# Editing a minibinder against a nucleotidyltransferase domain protein

The starting design is a 66-residue minibinder that rests two helices and their connecting loop against its target, a polymerase beta nucleotidyltransferase domain-containing protein from Hyphomicrobiales. All structures and binding effects here are computed, not measured.

Target sequence: MASRVHSPALRGGLHIDPAVEMAAVRLAEATDAEAIVLFGSRARGDNDGASDWDLCVILPDNVEWGRFTPVTLWPLVSDLGIPIQVVPIRRSVFEEKKTGINNLSHDIARDGVVIHGRPDRTASP

Starting design: PPHYSEEERFLGYIAKLYVDYLNGKYDPDEDPETKSWIEFLKDYLEKNLGKGFTVEELRETYRKYL

Computed backbone of the complex, before any changes:
Amino acid sequence: MASRVHSPALRGGLHIDPAVEMAAVRLAEATDAEAIVLFGSRARGDNDGASDWDLCVILPDNVEWGRFTPVTLWPLVSDLGIPIQVVPIRRSVFEEKKTGINNLSHDIARDGVVIHGRPDRTASP
Amino acid sequence: PPHYSEEERFLGYIAKLYVDYLNGKYDPDEDPETKSWIEFLKDYLEKNLGKGFTVEELRETYRKYL
């Protein structure tokens, strides 16, 4: 398990379910992701008990079209016993959109909790 | 809650993704591959309403749709 993600611990004052850490490891290994980022209500801490765990998979730009989608990645997260939603976004798209308004990449850059890898190519936190 | 089969869990997952997309959670410019899946899925379900299918059949049909 040489590429194991961090032990489950508080991240920015949040307790991250161990199943989410396992999902991140599986996604990173399967996709060669540049980053796995928890976002949404679970990352903000304003969730309820039924809320999804929203994971963004920041992909290298050279990934073949259609290879990594929420549907193709579902088997990696489907058996972990918690509701995980997976959103793949290519690195260049994330970098372009993270400074905009009313888009998902901006919200991820603002509120996201990095579980694996780097959230930004060139920016500081 | 009752145990769900893999196919039932998949359909629940896909339904949630579809609803989130319709509610504007995803911008098509940020994730055009997911948009492509959602458009395919809408068309597939409309044509196959009431028919059974497996995860594999859906994936295979999507690859041909591309």

Target residues are always labelled as such; all others are the binder's. On helix 1, Phe10, Tyr13 and Leu17 cover a largely nonpolar patch formed by target Pro70, Val71 and Trp74, while Lys16 pairs with target Asp52. In the loop, Tyr26 lies against target Val87 and Leu104. On helix 2, Glu33 pairs with target Arg90, and Trp37 rests on target Thr69 and Val71.

Each trial edits the parent sequence, meaning the best design so far.

## Trial 1: L41V

What does shortening Leu41 in helix 2 to valine do?

Prediction: L41V is expected to help greatly and enters the parent sequence. Leucine has no lasting target contact, and valine only grazes target Val71. Phe40 replaces Trp37 against that residue and Asp31 meets target Val93, so the benefit may come from repacking.

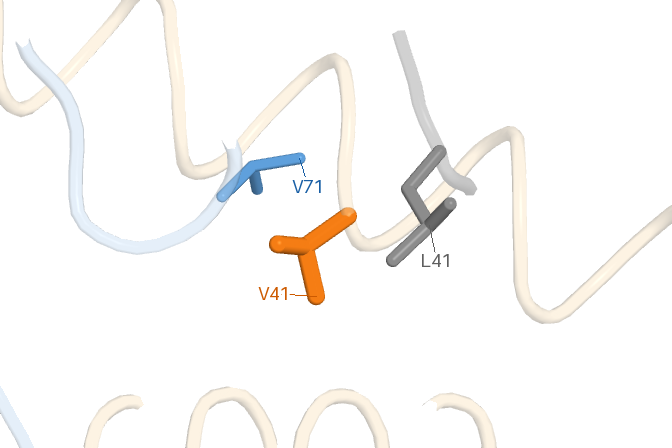
L41V beside target Val71, with the old side chain gray, the new one orange and the target blue. Each close-up shows one of several predicted models, with close polar atoms joined by dashes; the text goes by what most predictions agree on, which may be fewer bonds.

## Trial 2: I14E

How does glutamate fare in place of Ile14 in helix 1?

Prediction: Predicted affinity decreases sharply. Both side chains only brush target Val71, but glutamate probably pays to bring a charge into nonpolar surroundings.

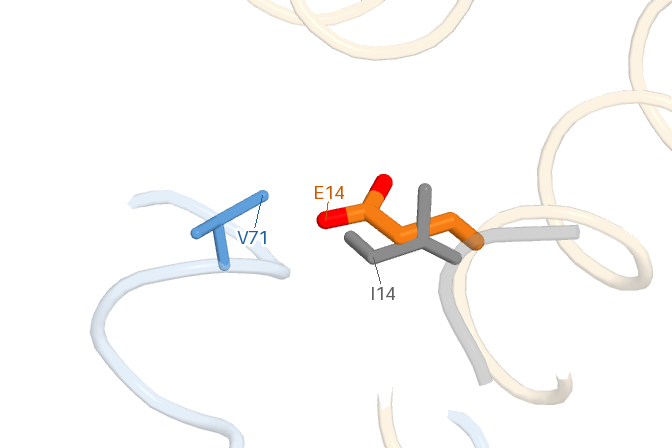
I14E beside target Val71.

## Trial 3: W37M

What happens when Trp37 becomes methionine?

Prediction: W37M is predicted to be strongly deleterious. Tryptophan covers target Thr69 and Pro70, whereas methionine keeps only the proline. A thin, flexible chain seems a poor substitute for the broad ring.

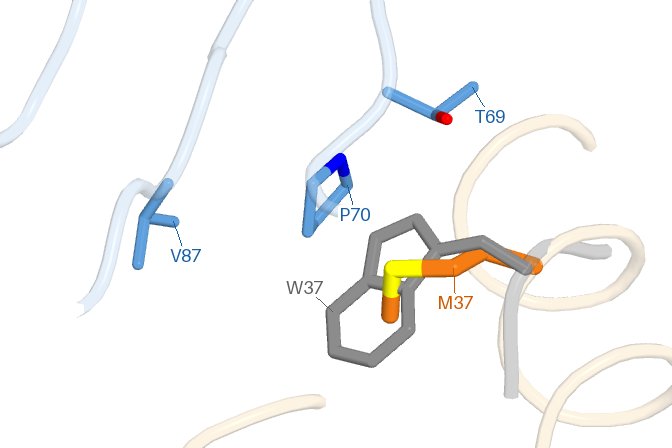
W37M with target Thr69, Pro70 and Val87.

## Trial 4: L17E

What follows from replacing Leu17 with glutamate?

Prediction: The edit is expected to hurt. Leucine's packing against target Pro70 and Gln85 gives way to a hydrogen bond with that glutamine, which apparently does not repay the lost nonpolar contact.

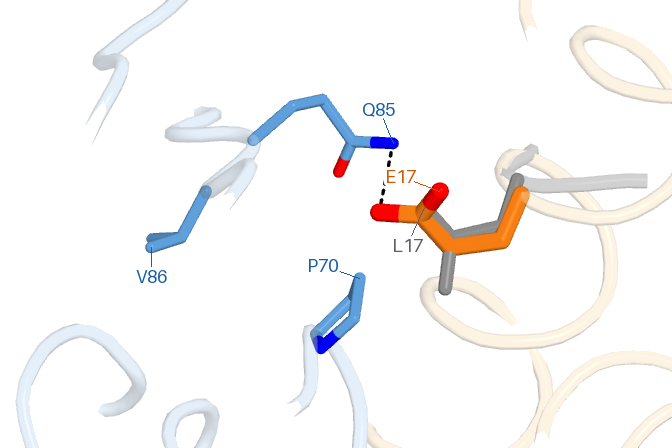
L17E with target Pro70, Gln85 and Val86.

## Trial 5: R9N

Does it matter if Arg9 in helix 1 becomes asparagine?

Prediction: R9N is predicted to be neutral and is not kept. Arginine's hydrogen bond to the backbone of target Ser78 disappears, and asparagine scarcely reaches target Trp74. A new hydrogen bond from Lys25 to target Gln85 may compensate.

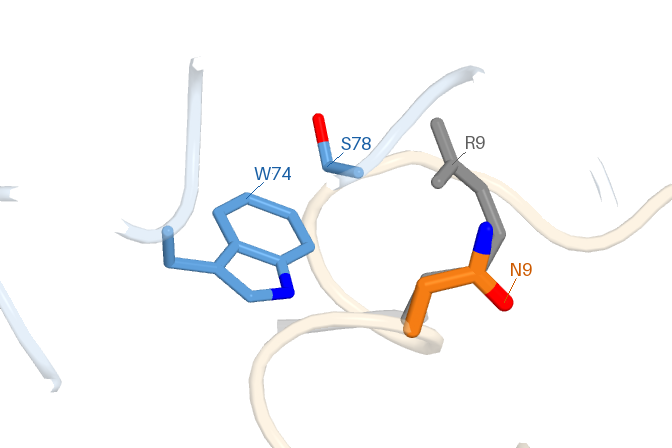
R9N with target Trp74 and Ser78.

## Trial 6: F10R and L11F

What do arginine at position 10 and phenylalanine at 11 do together?

Prediction: The pair is predicted to be beneficial, and both join L41V in the parent sequence. Arg10 keeps phenylalanine's contact with target Trp74 but gives up target Val71, which Ile14 now covers. Tyr26 regains target Leu104, while position 11 stays off the interface. Arginine can lie favorably against an aromatic ring, but neither edit can be credited alone.

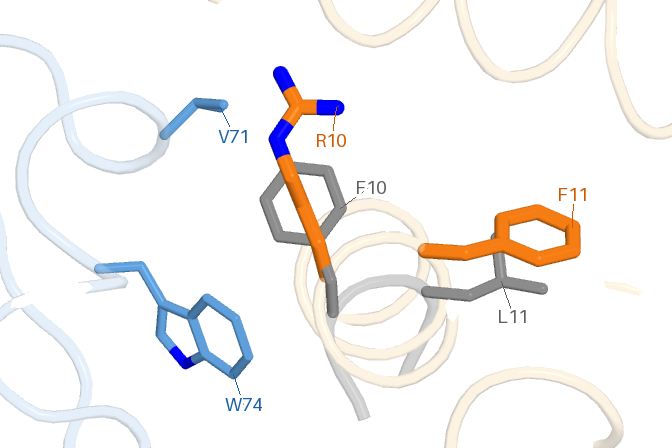
F10R and L11F with target Val71 and Trp74.

## Trial 7: I14V and Y26L

How does the design respond to valine at 14 and leucine at 26?

Prediction: Predicted affinity decreases steeply. Val14 preserves isoleucine's contact with target Val71. Leu26, unlike tyrosine, misses target Leu104 and only skims target Val87. Losing the ring's reach is a plausible cause, though the edits are not separated.

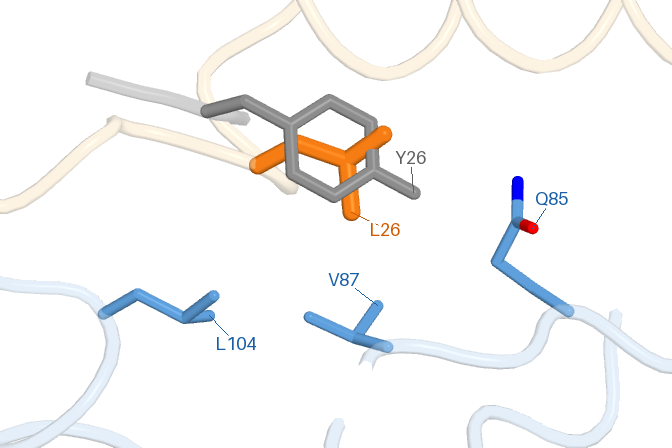
Y26L with target Gln85, Val87 and Leu104.

## Trial 8: N23E and W37F

What if Asn23 in helix 1 becomes glutamate and Trp37 becomes phenylalanine?

Prediction: Together they are expected to hurt badly. Neither residue at 23 holds the target, and Phe37 retains target Thr69 and Pro70 while adding target Val71. The cost may lie elsewhere, as Arg10 leaves target Trp74 and Tyr26 leaves target Leu104.

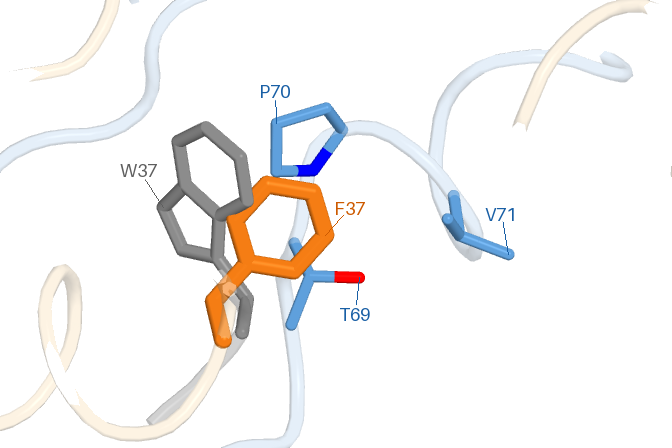
W37F with target Thr69, Pro70 and Val71.

## Trial 9: K16N and E33Q

What comes of exchanging the charges of Lys16 and Glu33 for amides?

Prediction: This pair is predicted to be deleterious. Asn16 makes a hydrogen bond to target Asp52 where lysine makes a salt bridge. Gln33 still engages target Trp65 and Gly66 but loses the bridge to target Arg90. One or both charge pairs probably matter.

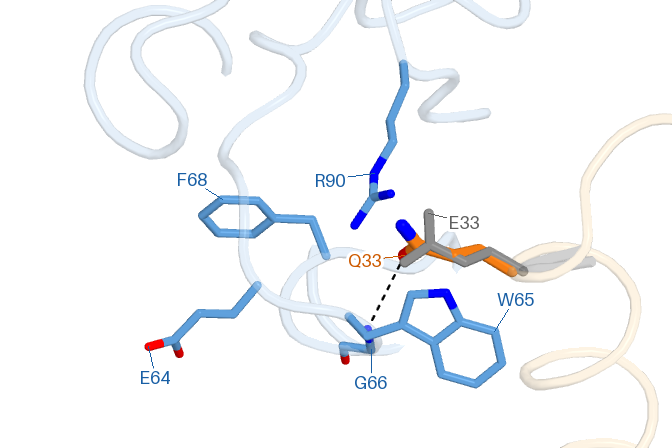
E33Q with target Trp65, Gly66 and Arg90 among its neighbors.

## Trial 10: R10F and W37F

How does phenylalanine fare at both 10 and 37?

Prediction: A large decrease in predicted affinity results. Both rings keep their predecessors' contacts, and Phe10 adds target Val71, so local packing does not explain it. Elsewhere, Tyr26 loses target Leu104 and Tyr13 loses its hydrogen bond to the backbone of target Val86.

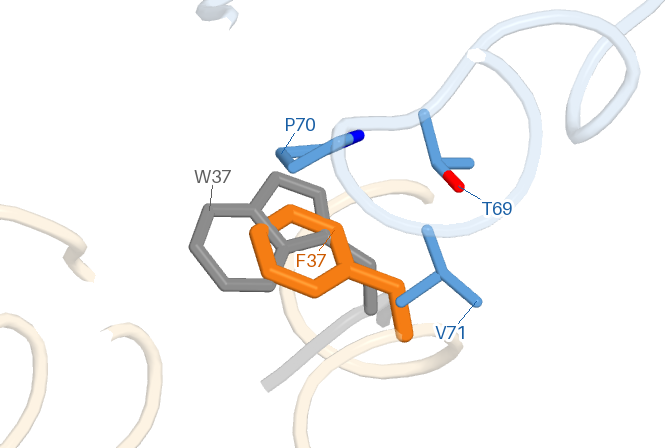
W37F with target Thr69, Pro70 and Val71.

## Trial 11: R10F and V41S

What about phenylalanine at 10 with serine at 41?

Prediction: The combination is predicted to be highly deleterious. Phe10 gains target Val71 as Ile14 loses it, and Ser41 lacks valine's light touch there. A small polar residue may weaken this nonpolar cluster, though its share of the effect is unknown.

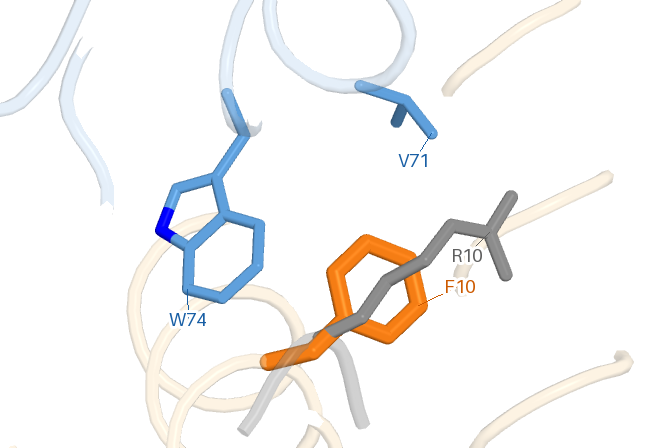
R10F with target Val71 and Trp74.

## Trial 12: W37F

What does phenylalanine at 37 do by itself?

Prediction: Alone, W37F is expected to hurt. The smaller ring still meets target Thr69 and Pro70, but Tyr26 and Glu30 both let go of target Leu104. Tryptophan's bulk may help position the binder's loop.

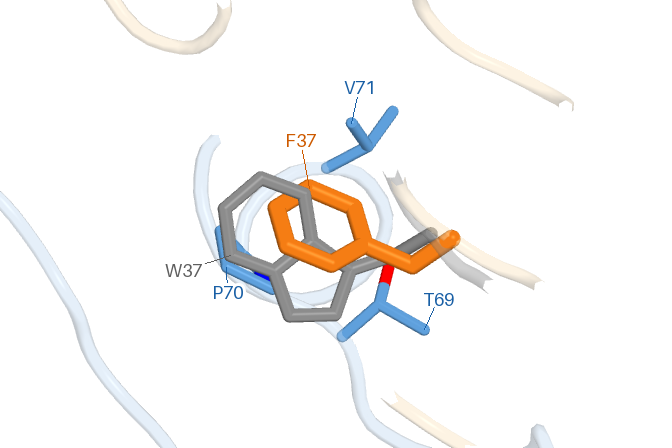
W37F with target Thr69, Pro70 and Val71.

## Trial 13: R9N

How does asparagine at 9 behave alongside Arg10 and Phe11?

Prediction: This time predicted affinity decreases. Here Arg9 lies against target Trp74 as well as bonding to target Ser78. Asparagine only grazes the ring, and Arg10 loses it too. That added role may explain why a previously neutral edit now carries a cost.

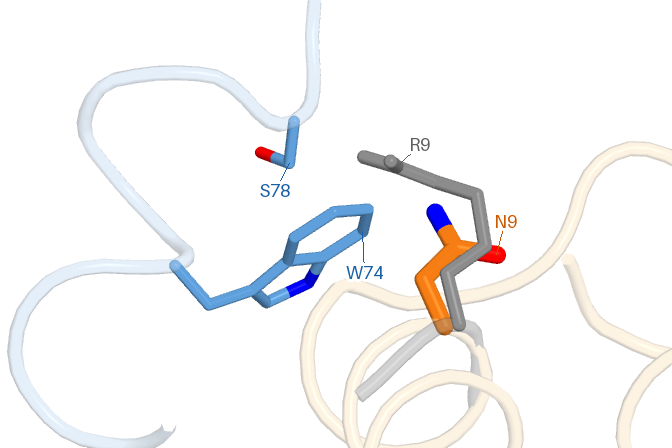
R9N with target Trp74 and Ser78.

## Trial 14: R10F and K35R

What results from phenylalanine at 10 with arginine replacing Lys35 in helix 2?

Prediction: The edits are expected to hurt. Neither residue at 35 engages the target. Phe10 again takes over target Val71 from Ile14, and Tyr13 shifts its hydrogen bond from the backbone of target Val86 to that of target Pro70. This suggests R10F is responsible, without isolating it.

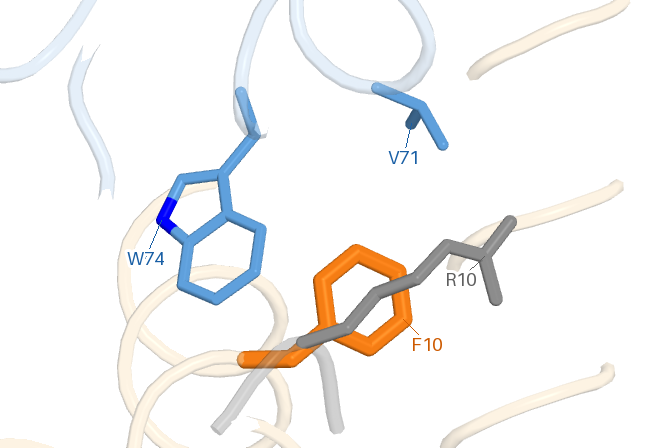
R10F with target Val71 and Trp74.

## Trial 15: S36V

What changes when Ser36 in helix 2 becomes valine?

Prediction: Predicted affinity is essentially unchanged, and serine stays. Either side chain only brushes target Trp65, so the extra nonpolar surface seems to go unused.

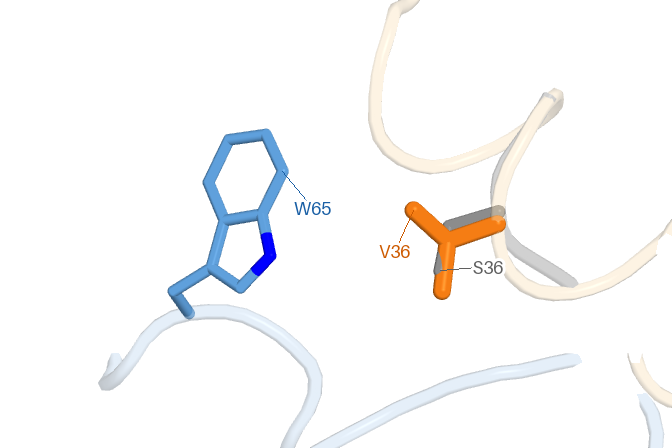
S36V beside target Trp65.

## Trial 16: R10W

How does tryptophan compare with arginine at 10?

Prediction: R10W is predicted to be strongly deleterious. Tryptophan keeps target Trp74 and adds target Val71, while Tyr13 again switches from target Val86 to target Pro70. The ring may seat helix 1 less favorably despite the added contact.

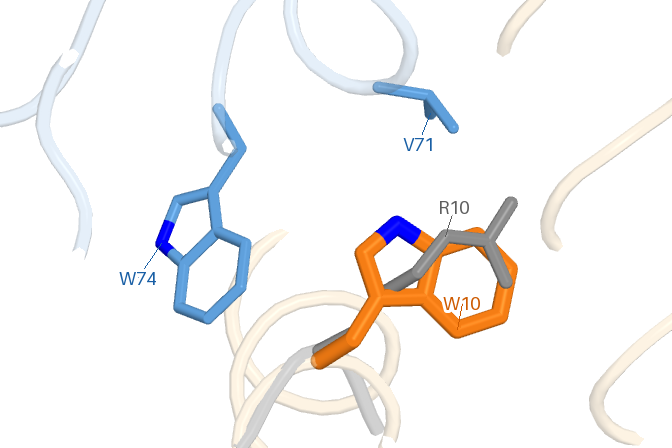
R10W with target Val71 and Trp74.

## The final design: F10R, L11F and L41V

The best design comes from trial 6, and its predicted binding is far better than the starting design's, with a confidently modelled interface.

Final sequence: PPHYSEEERRFGYIAKLYVDYLNGKYDPDEDPETKSWIEFVKDYLEKNLGKGFTVEELRETYRKYL

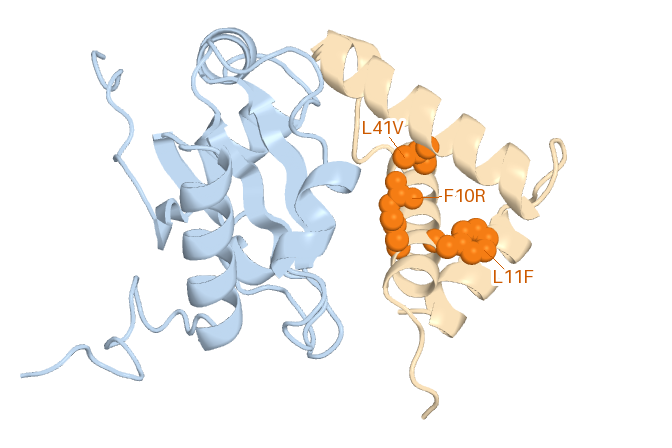
The final complex, with the target pale blue, the binder pale orange and the side chains from F10R, L11F and L41V as orange spheres.

## What this target wants from a binder

Around target Pro70 and Val71, the predictions favor nonpolar side chains: Ile14, Leu17 and the large ring of Trp37, with Tyr13 and Phe40 alongside. Valine is preferred to leucine at 41. Beside target Trp74, they favor arginine at 9 and 10, at least with Phe11 present.

Farther out, the favored design keeps aromatic Tyr26 on target Val87 and Leu104, and Glu30 hydrogen-bonded to target Leu104 and Ser105. It also matches charges, pairing Lys16, Lys25 and Glu33 with the target's Asp52, Asp54 and Arg90, respectively. Support for positions 16, 26 and 33 comes from paired edits, and for 13, 25, 30 and 40 from contacts alone.

The predictions argue against glutamate at 14 or 17, a smaller side chain at 37, and an aromatic ring in place of Arg10, even when that ring touches more of the target.